Tuning an antibody against an Arabidopsis ubiquitin-like domain

The target was the ubiquitin-like domain of Ubiquitin domain-containing protein 7SL RNA2, from Arabidopsis thaliana. The binder was an antibody Fv.

Target sequence: FTVHVKPYQEDTKMIQVEVNADDNVEELRKELVKMQERGELNLPHEAFHLVSSELPLIETKSFKWNRVADGDTIELIREK

Starting heavy and light variable domains: VH: QVQLVQSGAEVKKPGSSVKVSCKASGGSISEVLVGWVRQAPGQGLEWMGVILAAINYDDYPQRFQGRVTITADESTATAYMELRSLRSDDTAVYYCARISPDLRRPPGYAYWGQGTLVTVSS VL: DIQMTQSPSSLSASVGDRVTITCRASDMISNSLNWYQHKPGEAPKLLIYSASTLHTGVPSRFSGSGSGTDFTLTINNLQPEDFATYYCQQVQKLRVSFGGGTKVEIK

Backbone model:
Amino acid sequence: FTVHVKPYQEDTKMIQVEVNADDNVEELRKELVKMQERGELNLPHEAFHLVSSELPLIETKSFKWNRVADGDTIELIREK
Amino acid sequence: QVQLVQSGAEVKKPGSSVKVSCKASGGSISEVLVGWVRQAPGQGLEWMGVILAAINYDDYPQRFQGRVTITADESTATAYMELRSLRSDDTAVYYCARISPDLRRPPGYAYWGQGTLVTVSS
Amino acid sequence: DIQMTQSPSSLSASVGDRVTITCRASDMISNSLNWYQHKPGEAPKLLIYSASTLHTGVPSRFSGSGSGTDFTLTINNLQPEDFATYYCQQVQKLRVSFGGGTKVEIK
Repeated sequence: FTVHVKPYQEDTKMIQVEVNADDNVEELRKELVKMQERGELNLPHEAFHLVSSELPLIETKSFKWNRVADGDTIELIREK
Repeated sequence: QVQLVQSGAEVKKPGSSVKVSCKASGGSISEVLVGWVRQAPGQGLEWMGVILAAINYDDYPQRFQGRVTITADESTATAYMELRSLRSDDTAVYYCARISPDLRRPPGYAYWGQGTLVTVSS
Repeated sequence: DIQMTQSPSSLSASVGDRVTITCRASDMISNSLNWYQHKPGEAPKLLIYSASTLHTGVPSRFSGSGSGTDFTLTINNLQPEDFATYYCQQVQKLRVSFGGGTKVEIK
């Protein structure tokens, strides 16, 4: 299924990323890093959480375990 | 079945601190939200803050910012709440609460400690 | 932060009655609302989550309804053991908040 990633700062366009519900959320982080390496986006320099509906995701668990659904938005929120 | 067992009642002087423990048996403490709630005499339930230890996340209501620290020790499956600069109106029963793992989005706080009475008096 | 306004603050009813408790959020919370029962000397008990879903082991005489900002807890066929204070709680944000409580007294 598809999630919409809201990049940190400056970019109001959401990036669509295809994920598997049974994959760990950390796979999304890996894909975002690859996209930055290809010049397709810029990630925060600071450490950040992946957050959906204002609830931080546990990245060692699947999208399904985290209750992320098709079409949901994931935001990058800087750690304090 | 998860049980949360809290430390015993405490009597404190104004200006001091209290640290209440909450030990979980039969469940993870790190991969679930753990919150703290208090009830002062004649008052309702009041939220004090939350921790998600697996990702080093904690947060507090504005009124408690700077006075409350919530921590967890994963090796002992124990969460802690420290309230500093105690005042007489901090006299309350303090509860820890943990979500059920299958009630994480939105959170459902299904497990509660027995409560810890903290009395602040000179 | 989201404020929860609960009414009434107290009520008295007889065994067998239907009672209704309402909760209003100051902002949209969709269905992210829990209901708790709290008796003196005990920890709160989760009754209902996601506005309308009964938690395991909760009697079917309890029901919840509502979405958005207005929510209702209904107790049908009130029993003596239902004497307690009831709280709603929004969980739309991690900084959760409780309603002020409704004390249900059995006549």

The site comprised target strand residues H49 and V51, a loop from S52 to I58, helical W65 and N66, and loop residues K61, R67, D72 and K80. Antibody residues are always labelled heavy or light and numbered sequentially along each chain; residues without a chain label belong to the target. All structures and outcomes described here were computed, not measured. Each trial was compared with the current lead, initially the starting design.

The first trial was heavy E31->D + heavy I55->L. The glutamate, in CDR-H1, lay against I58 and W65 and formed a salt bridge with K61, while the CDR-H2 isoleucine touched H49 and P56. The pair was flagged as probably looser than the current lead, and it could not be reliably placed on the target. Both mutations preserved chemical character, suggesting that reach or shape mattered at one site or both.

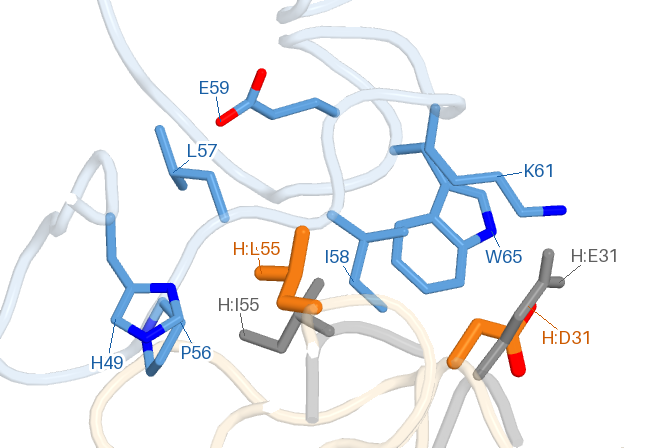
Heavy E31->D + heavy I55->L near target H49, P56, I58, K61 and W65, with old side chains gray, new ones orange and target residues blue. Throughout, dashed lines are the polar contacts of just the one model drawn; the discussion ignores those that don't recur across predictions.

Next came heavy R105->Q + light L94->Y. The CDR-H3 arginine hydrogen-bonded to the backbone of S52, L55 and N66 and lay against R67; the CDR-L3 leucine touched L55 and P56. With these mutations, the predicted interaction was severely undermined, and no dependable arrangement emerged. Lost hydrogen bonds or crowding by the tyrosine ring could have been responsible.

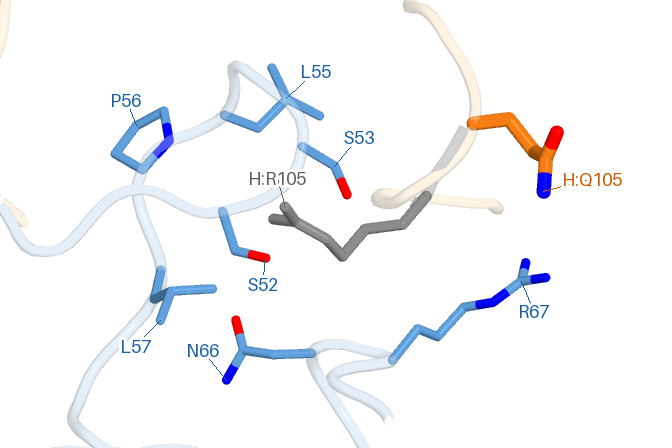
Heavy R105->Q near target S52, L55, N66 and R67.

The third trial combined heavy L52->D + heavy I55->R + heavy D58->G + heavy R104->K. The original residues contacted, respectively, I58, the H49 and P56 patch, K80 and W65. For this variant, the predicted affinity declined, and its position on the target was uncertain. Placing charges against a largely nonpolar surface was a plausible cause, although no mutation was isolated.

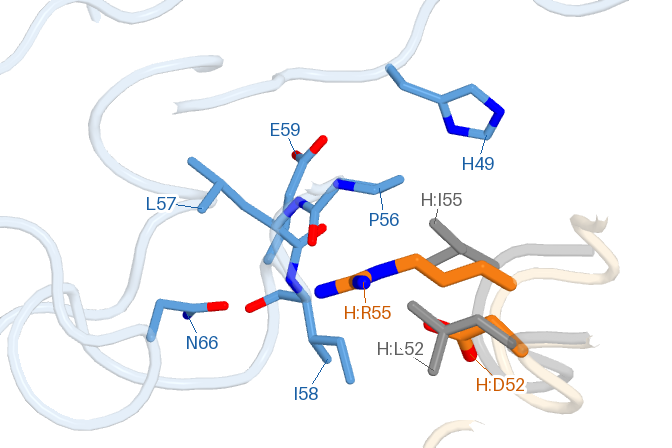
Heavy L52->D + heavy I55->R, laid onto the earlier design's pose, near target H49, P56 and I58.

Light K93->Q replaced a CDR-L3 lysine that lay against E54 and formed a salt bridge with it. The result was probably indistinguishable from the current lead, which was kept. The glutamine only grazed E54, while heavy R105 gained a hydrogen bond to S52. The salt bridge was apparently dispensable, or its loss was offset.

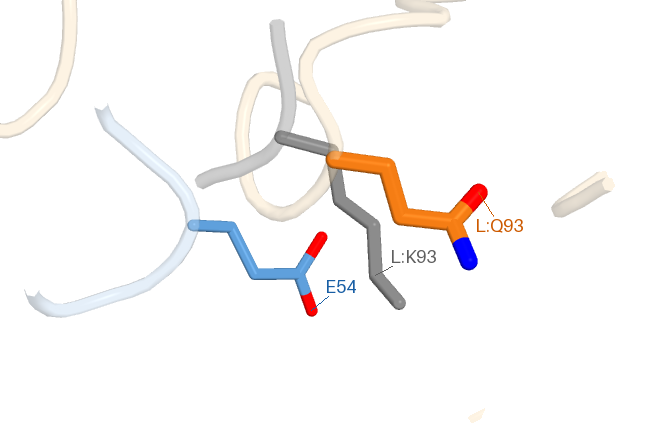
Light K93->Q beside target E54.

The fifth trial was heavy E31->R + heavy I55->L + heavy R105->T + light L94->F. It altered the salt bridge to K61, the hydrogen bonds to the target backbone, and contacts with P56 from both chains. The modelled interaction was greatly weakened, with no trustworthy placement. Arginine facing K61 may have been repelled, but an aromatic ring at light 94 was among several other suspects.

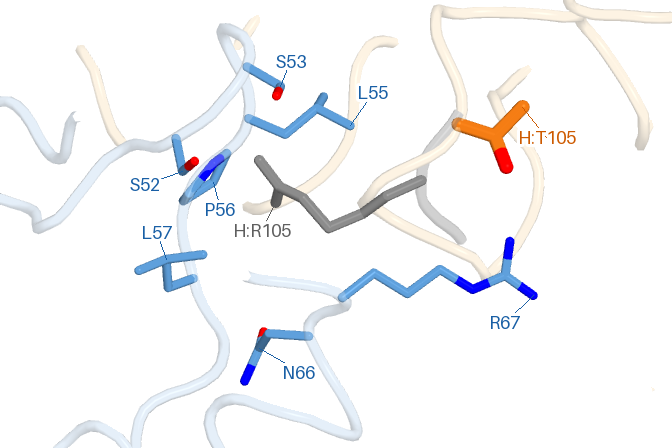
Heavy R105->T near target S52, L55, N66 and R67.

Heavy P101->R changed a CDR-H3 proline that had no consistent contact with the target. The predicted affinity improved, and this variant became the current lead. The arginine lay against W65 and made a backbone hydrogen bond with R67, despite their like charges. Heavy L33 gained contact with L55, and heavy L52 with P56. Meanwhile heavy R104 left W65, heavy R105 lost its bond to the S52 backbone, and light K93 no longer rested against E54. Arginine suits a tryptophan ring, and removing proline may also have let the loop resettle.

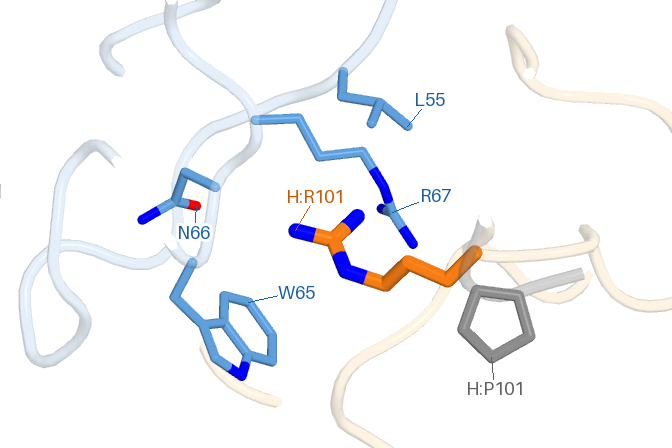
Heavy P101->R, with the old binder laid onto the new pose, near target W65, N66 and R67.

On this background came heavy L52->W + heavy D58->L + heavy L103->W + heavy P106->K. Heavy L52 touched P56 and I58, whereas the others only brushed K80, R67 and E54, respectively. The set was flagged as probably much looser, and no reliable complex was obtained. The bulky tryptophans may have crowded the interface.

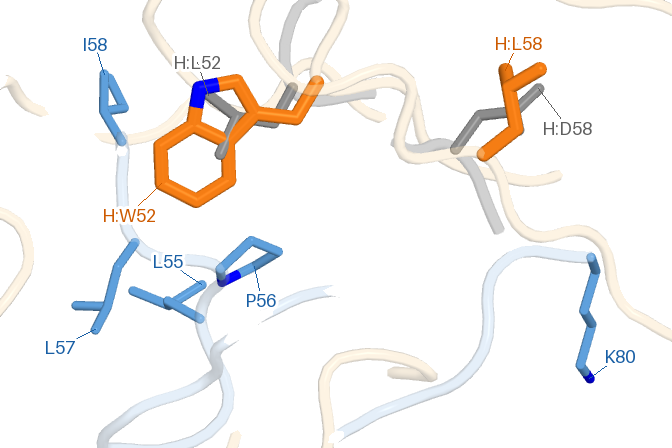
Heavy L52->W + heavy D58->L near target P56, I58 and K80.

The eighth trial was light Q92->R + light L94->I. The glutamine was at the fringe of E54, and the leucine now lay against V51, E54 and P56. With this pair, the predicted interaction was undermined. The arginine remained marginal to E54, and the isoleucine kept only its E54 contact. Lost nonpolar packing, without a compensating salt bridge, probably explained the decline in this setting.

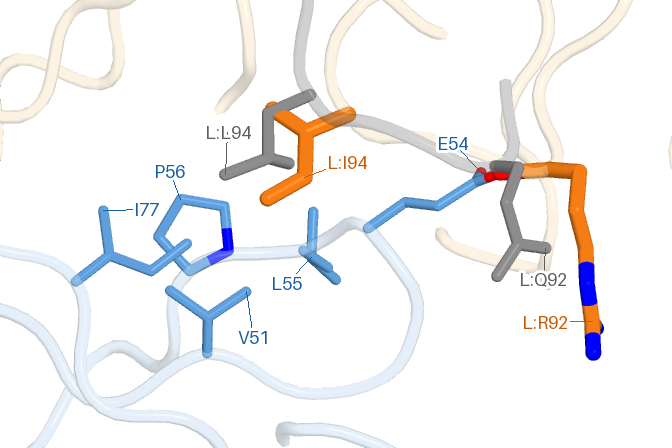
Light Q92->R + light L94->I near target V51, E54 and P56.

Light V91->Q altered another CDR-L3 residue that scarcely reached E54. The predicted affinity held steady, and the mutation was not retained. Glutamine was equally peripheral, although heavy R105 gained a hydrogen bond to S53. This position seemed to contribute little directly.

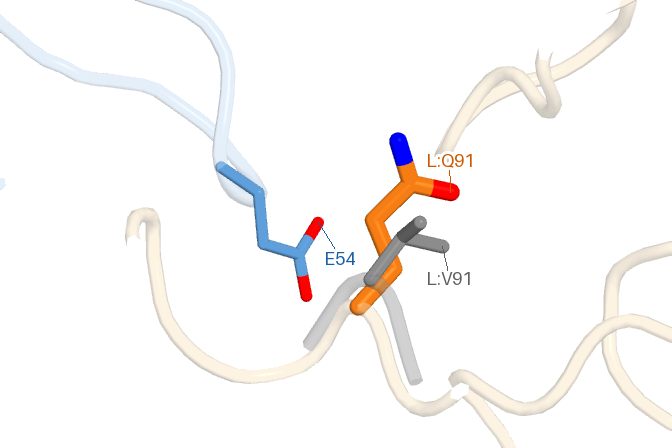
Light V91->Q beside target E54.

The tenth trial combined heavy I55->W + heavy D59->Q + heavy R101->V + heavy L103->N. The isoleucine touched H49 and I58, the arginine engaged W65 and R67, and the aspartate and leucine lightly brushed K80 and R67, respectively. The variant was probably far looser than the current lead and could not be positioned with confidence. Giving up the arginine likely cost something, and tryptophan may have been too large for its site.

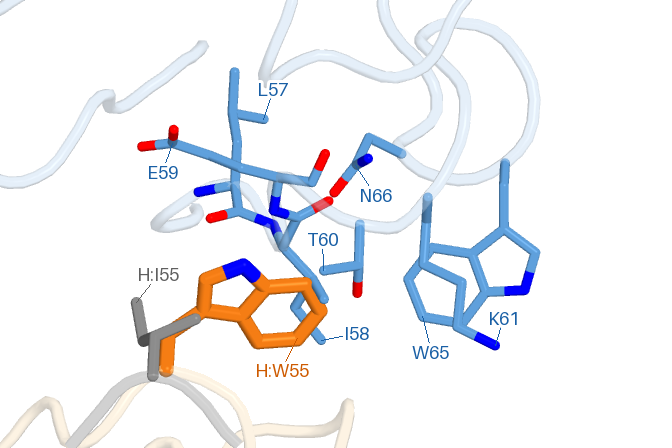
Heavy I55->W, laid onto the earlier design's pose, near target I58, K61 and W65.

Heavy L52->V shortened the CDR-H2 side chain that rested on P56 and I58. Owing to this single mutation, the computed interaction was severely undermined, and no convincing placement remained. Valine is also hydrophobic, but it is shorter and branches nearer the backbone, so the fit apparently depended on leucine's shape.

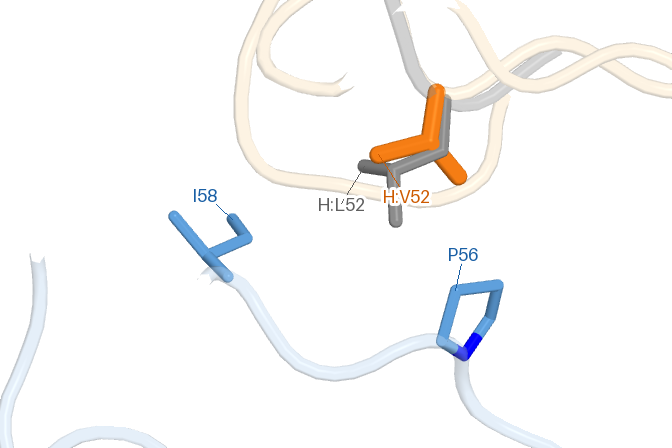
Heavy L52->V near target P56 and I58.

The twelfth trial was light L33->F + light L94->R. The first leucine, in CDR-L1, had no regular target contact; the second touched V51, E54 and P56. The predicted affinity declined. Phenylalanine stayed out of contact, while arginine made a backbone hydrogen bond with E54 but lost the packing. A charged residue probably suited this patch poorly, though an indirect effect of the phenylalanine could not be excluded.

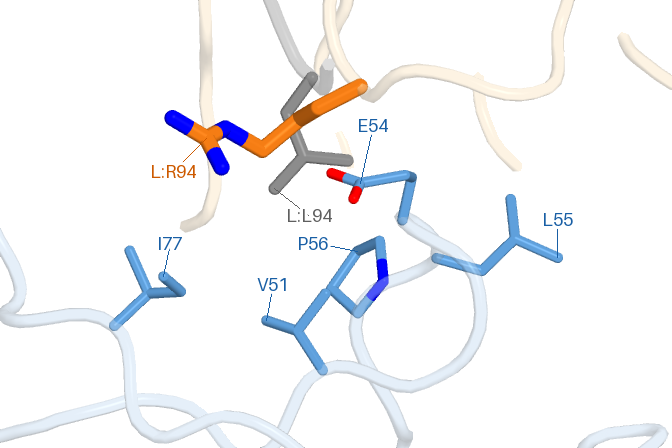
Light L94->R near target V51, E54 and P56.

Heavy L52->Y + light Q92->L changed the leucine on P56 and I58 together with the glutamine at the edge of E54. The pair was flagged as probably much looser, and the model gave no dependable binding mode. The light mutation was not separated out, but the result fitted a narrow size and shape requirement at heavy 52.

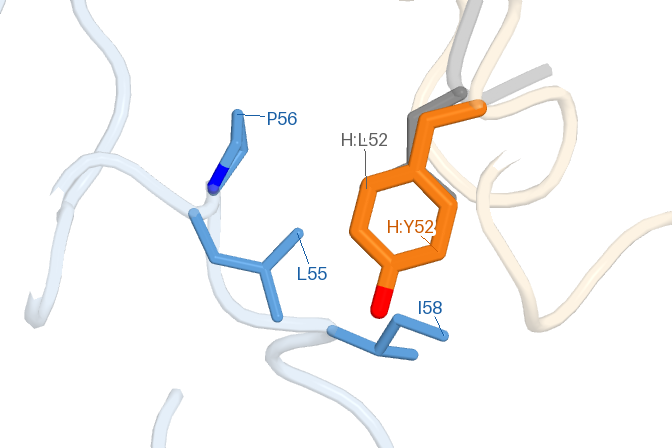
Heavy L52->Y near target L55, P56 and I58.

Heavy E31->D was then tested alone, changing the residue that touched I58 and W65 and paired with K61. The predicted interaction was greatly weakened, and the complex became uncertain. Aspartate keeps the charge but lacks one methylene group, so glutamate's length was probably needed to lie along the nonpolar residues and reach the lysine.

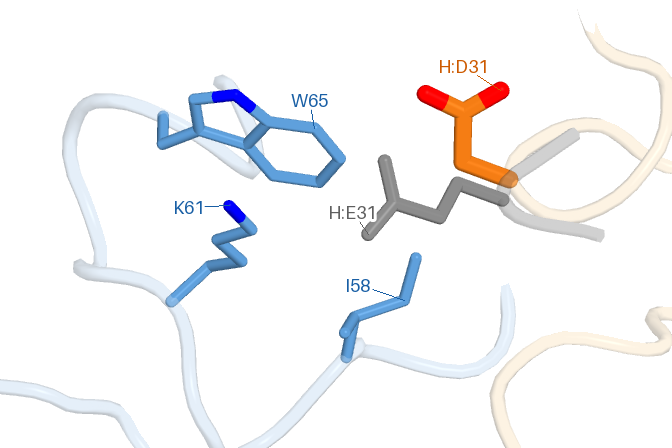
Heavy E31->D near target I58, K61 and W65.

Light S32->G removed a CDR-L1 side chain at a position hydrogen-bonded to E54. The modelled affinity held steady, and serine was kept. Glycine made no lasting target contact, suggesting that the bond was worth little, perhaps because water could replace it.

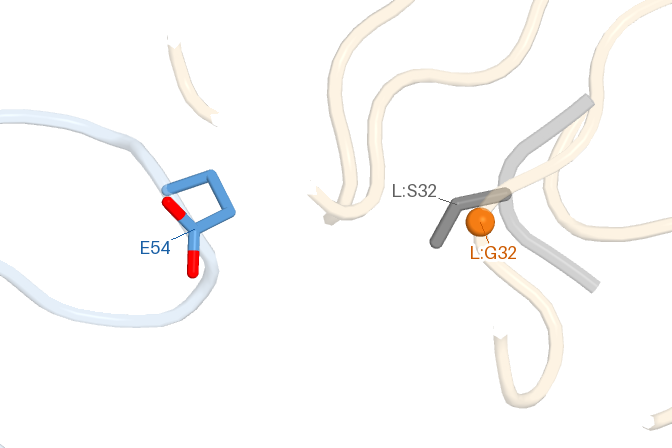
Light S32->G beside target E54.

The sixteenth trial was heavy L103->R + light L94->A. The heavy leucine only skimmed R67, while the light leucine covered V51, E54 and P56. The variant was probably far looser than the current lead, with no reliable placement. Alanine may have left a gap, and the added arginine may have been repelled by R67.

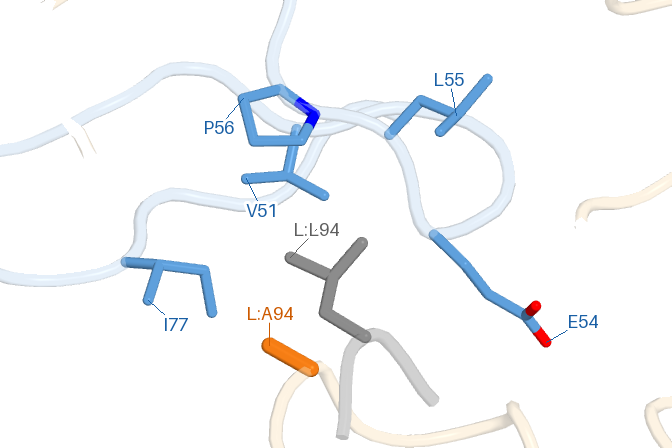
Light L94->A near target V51, E54 and P56.

Heavy R104->L + light Q92->R replaced a CDR-H3 arginine that no longer had a stable target contact and the glutamine bordering E54. With this pair, the predicted interaction was reinforced, and the variant became the current lead. The leucine lay against L55 and R67, and the new arginine formed a salt bridge with E54. The same light mutation had made no such bridge in the eighth trial, so its behavior seemed to depend on its neighbors. Removing positive charge near R67 may also have helped.

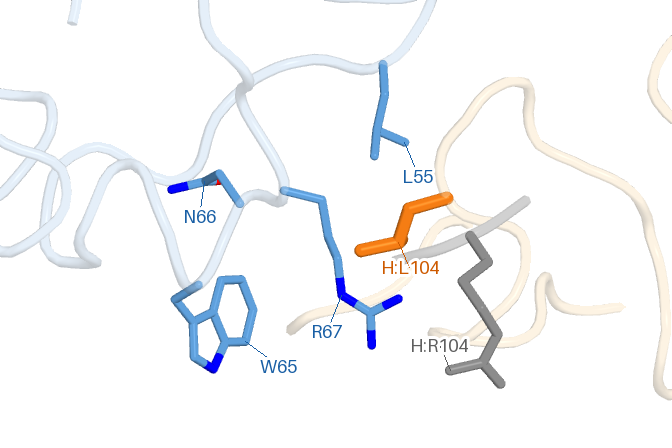
Heavy R104->L, with the old binder laid onto the new pose, near target L55, W65 and R67.

The eighteenth trial combined heavy R105->A + heavy G108->A + light S30->R + light L94->I. Heavy R105 by then hydrogen-bonded to S52, S53 and the R67 backbone and formed a salt bridge with D72. Light L94 touched V51, E54, L55 and P56, while the glycine and serine had no persistent contacts. The predicted affinity improved, and all four mutations were carried forward. Heavy A105 made a backbone hydrogen bond with R67, heavy A108 stayed out of contact, and light R30 just reached D72. Light I94 preserved the leucine's contacts and added a bond between its backbone and that of S53. Light R92 also hydrogen-bonded to S53, and heavy L33 reached P56, although heavy L104 lost its contacts with L55 and R67.

Removing the long arginine may have let CDR-L3 settle against the target loop, but no single mutation could be credited. Heavy R105 was evidently replaceable here, which cast more suspicion on the other mutations in the second and fifth trials, including the aromatic rings at light 94.

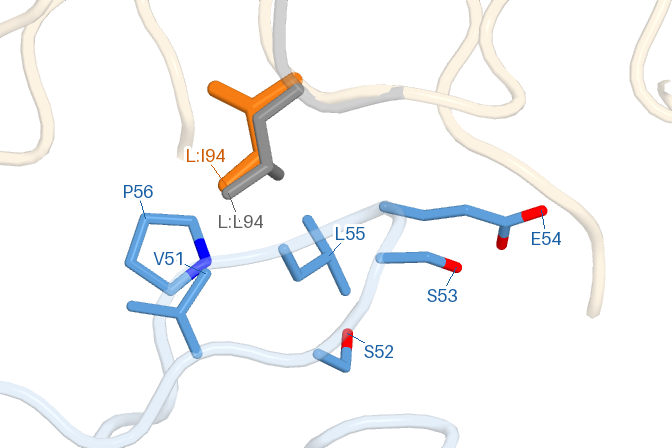
Light L94->I, with the old binder laid onto the new pose, near target V51, S53, E54, L55 and P56.

This variant was the best overall, with a confidently modelled interface and predicted binding far better than at the start. It carried heavy P101->R + heavy R104->L + heavy R105->A + heavy G108->A + light S30->R + light Q92->R + light L94->I.

Final sequences: VH: QVQLVQSGAEVKKPGSSVKVSCKASGGSISEVLVGWVRQAPGQGLEWMGVILAAINYDDYPQRFQGRVTITADESTATAYMELRSLRSDDTAVYYCARISRDLLAPPAYAYWGQGTLVTVSS VL: DIQMTQSPSSLSASVGDRVTITCRASDMIRNSLNWYQHKPGEAPKLLIYSASTLHTGVPSRFSGSGSGTDFTLTINNLQPEDFATYYCQQVRKIRVSFGGGTKVEIK

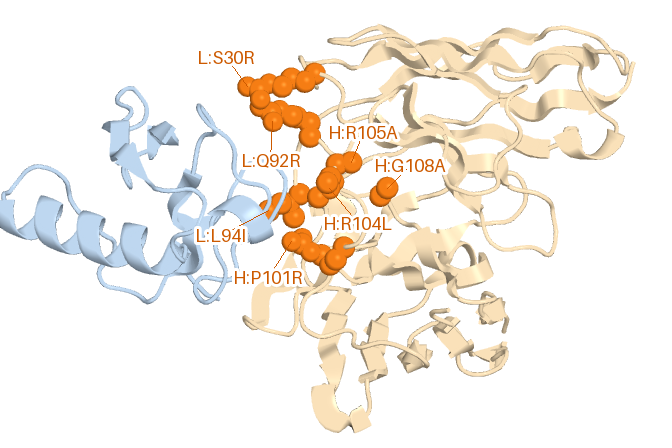
The final complex, with the target pale blue, the binder pale orange and side chains that differ from the start as orange spheres.

For this target, the predictions favored closely fitted nonpolar side chains over H49, V51, L55, P56 and I58. These came from leucine at heavy 33 and 52, isoleucine at heavy 55, tyrosine at heavy 57, proline at heavy 107, and leucine or isoleucine at light 94, depending on context. Around that patch, they favored glutamate at heavy 31 reaching K61 and arginine at heavy 101 against W65. The best design also paired light R92 with S53 and E54 and heavy D58 with K80, and held R67 through backbone hydrogen bonds from CDR-H3, with alanine sufficing at heavy 105. Light 32, 91 and 93 each tolerated the substitution tried.

The predictions argued most directly against shortening heavy E31 or heavy L52. Less directly, because the mutations came in groups, they disfavored charged or aromatic residues at heavy 52, replacing heavy I55, and aromatic, charged or very small residues at light 94.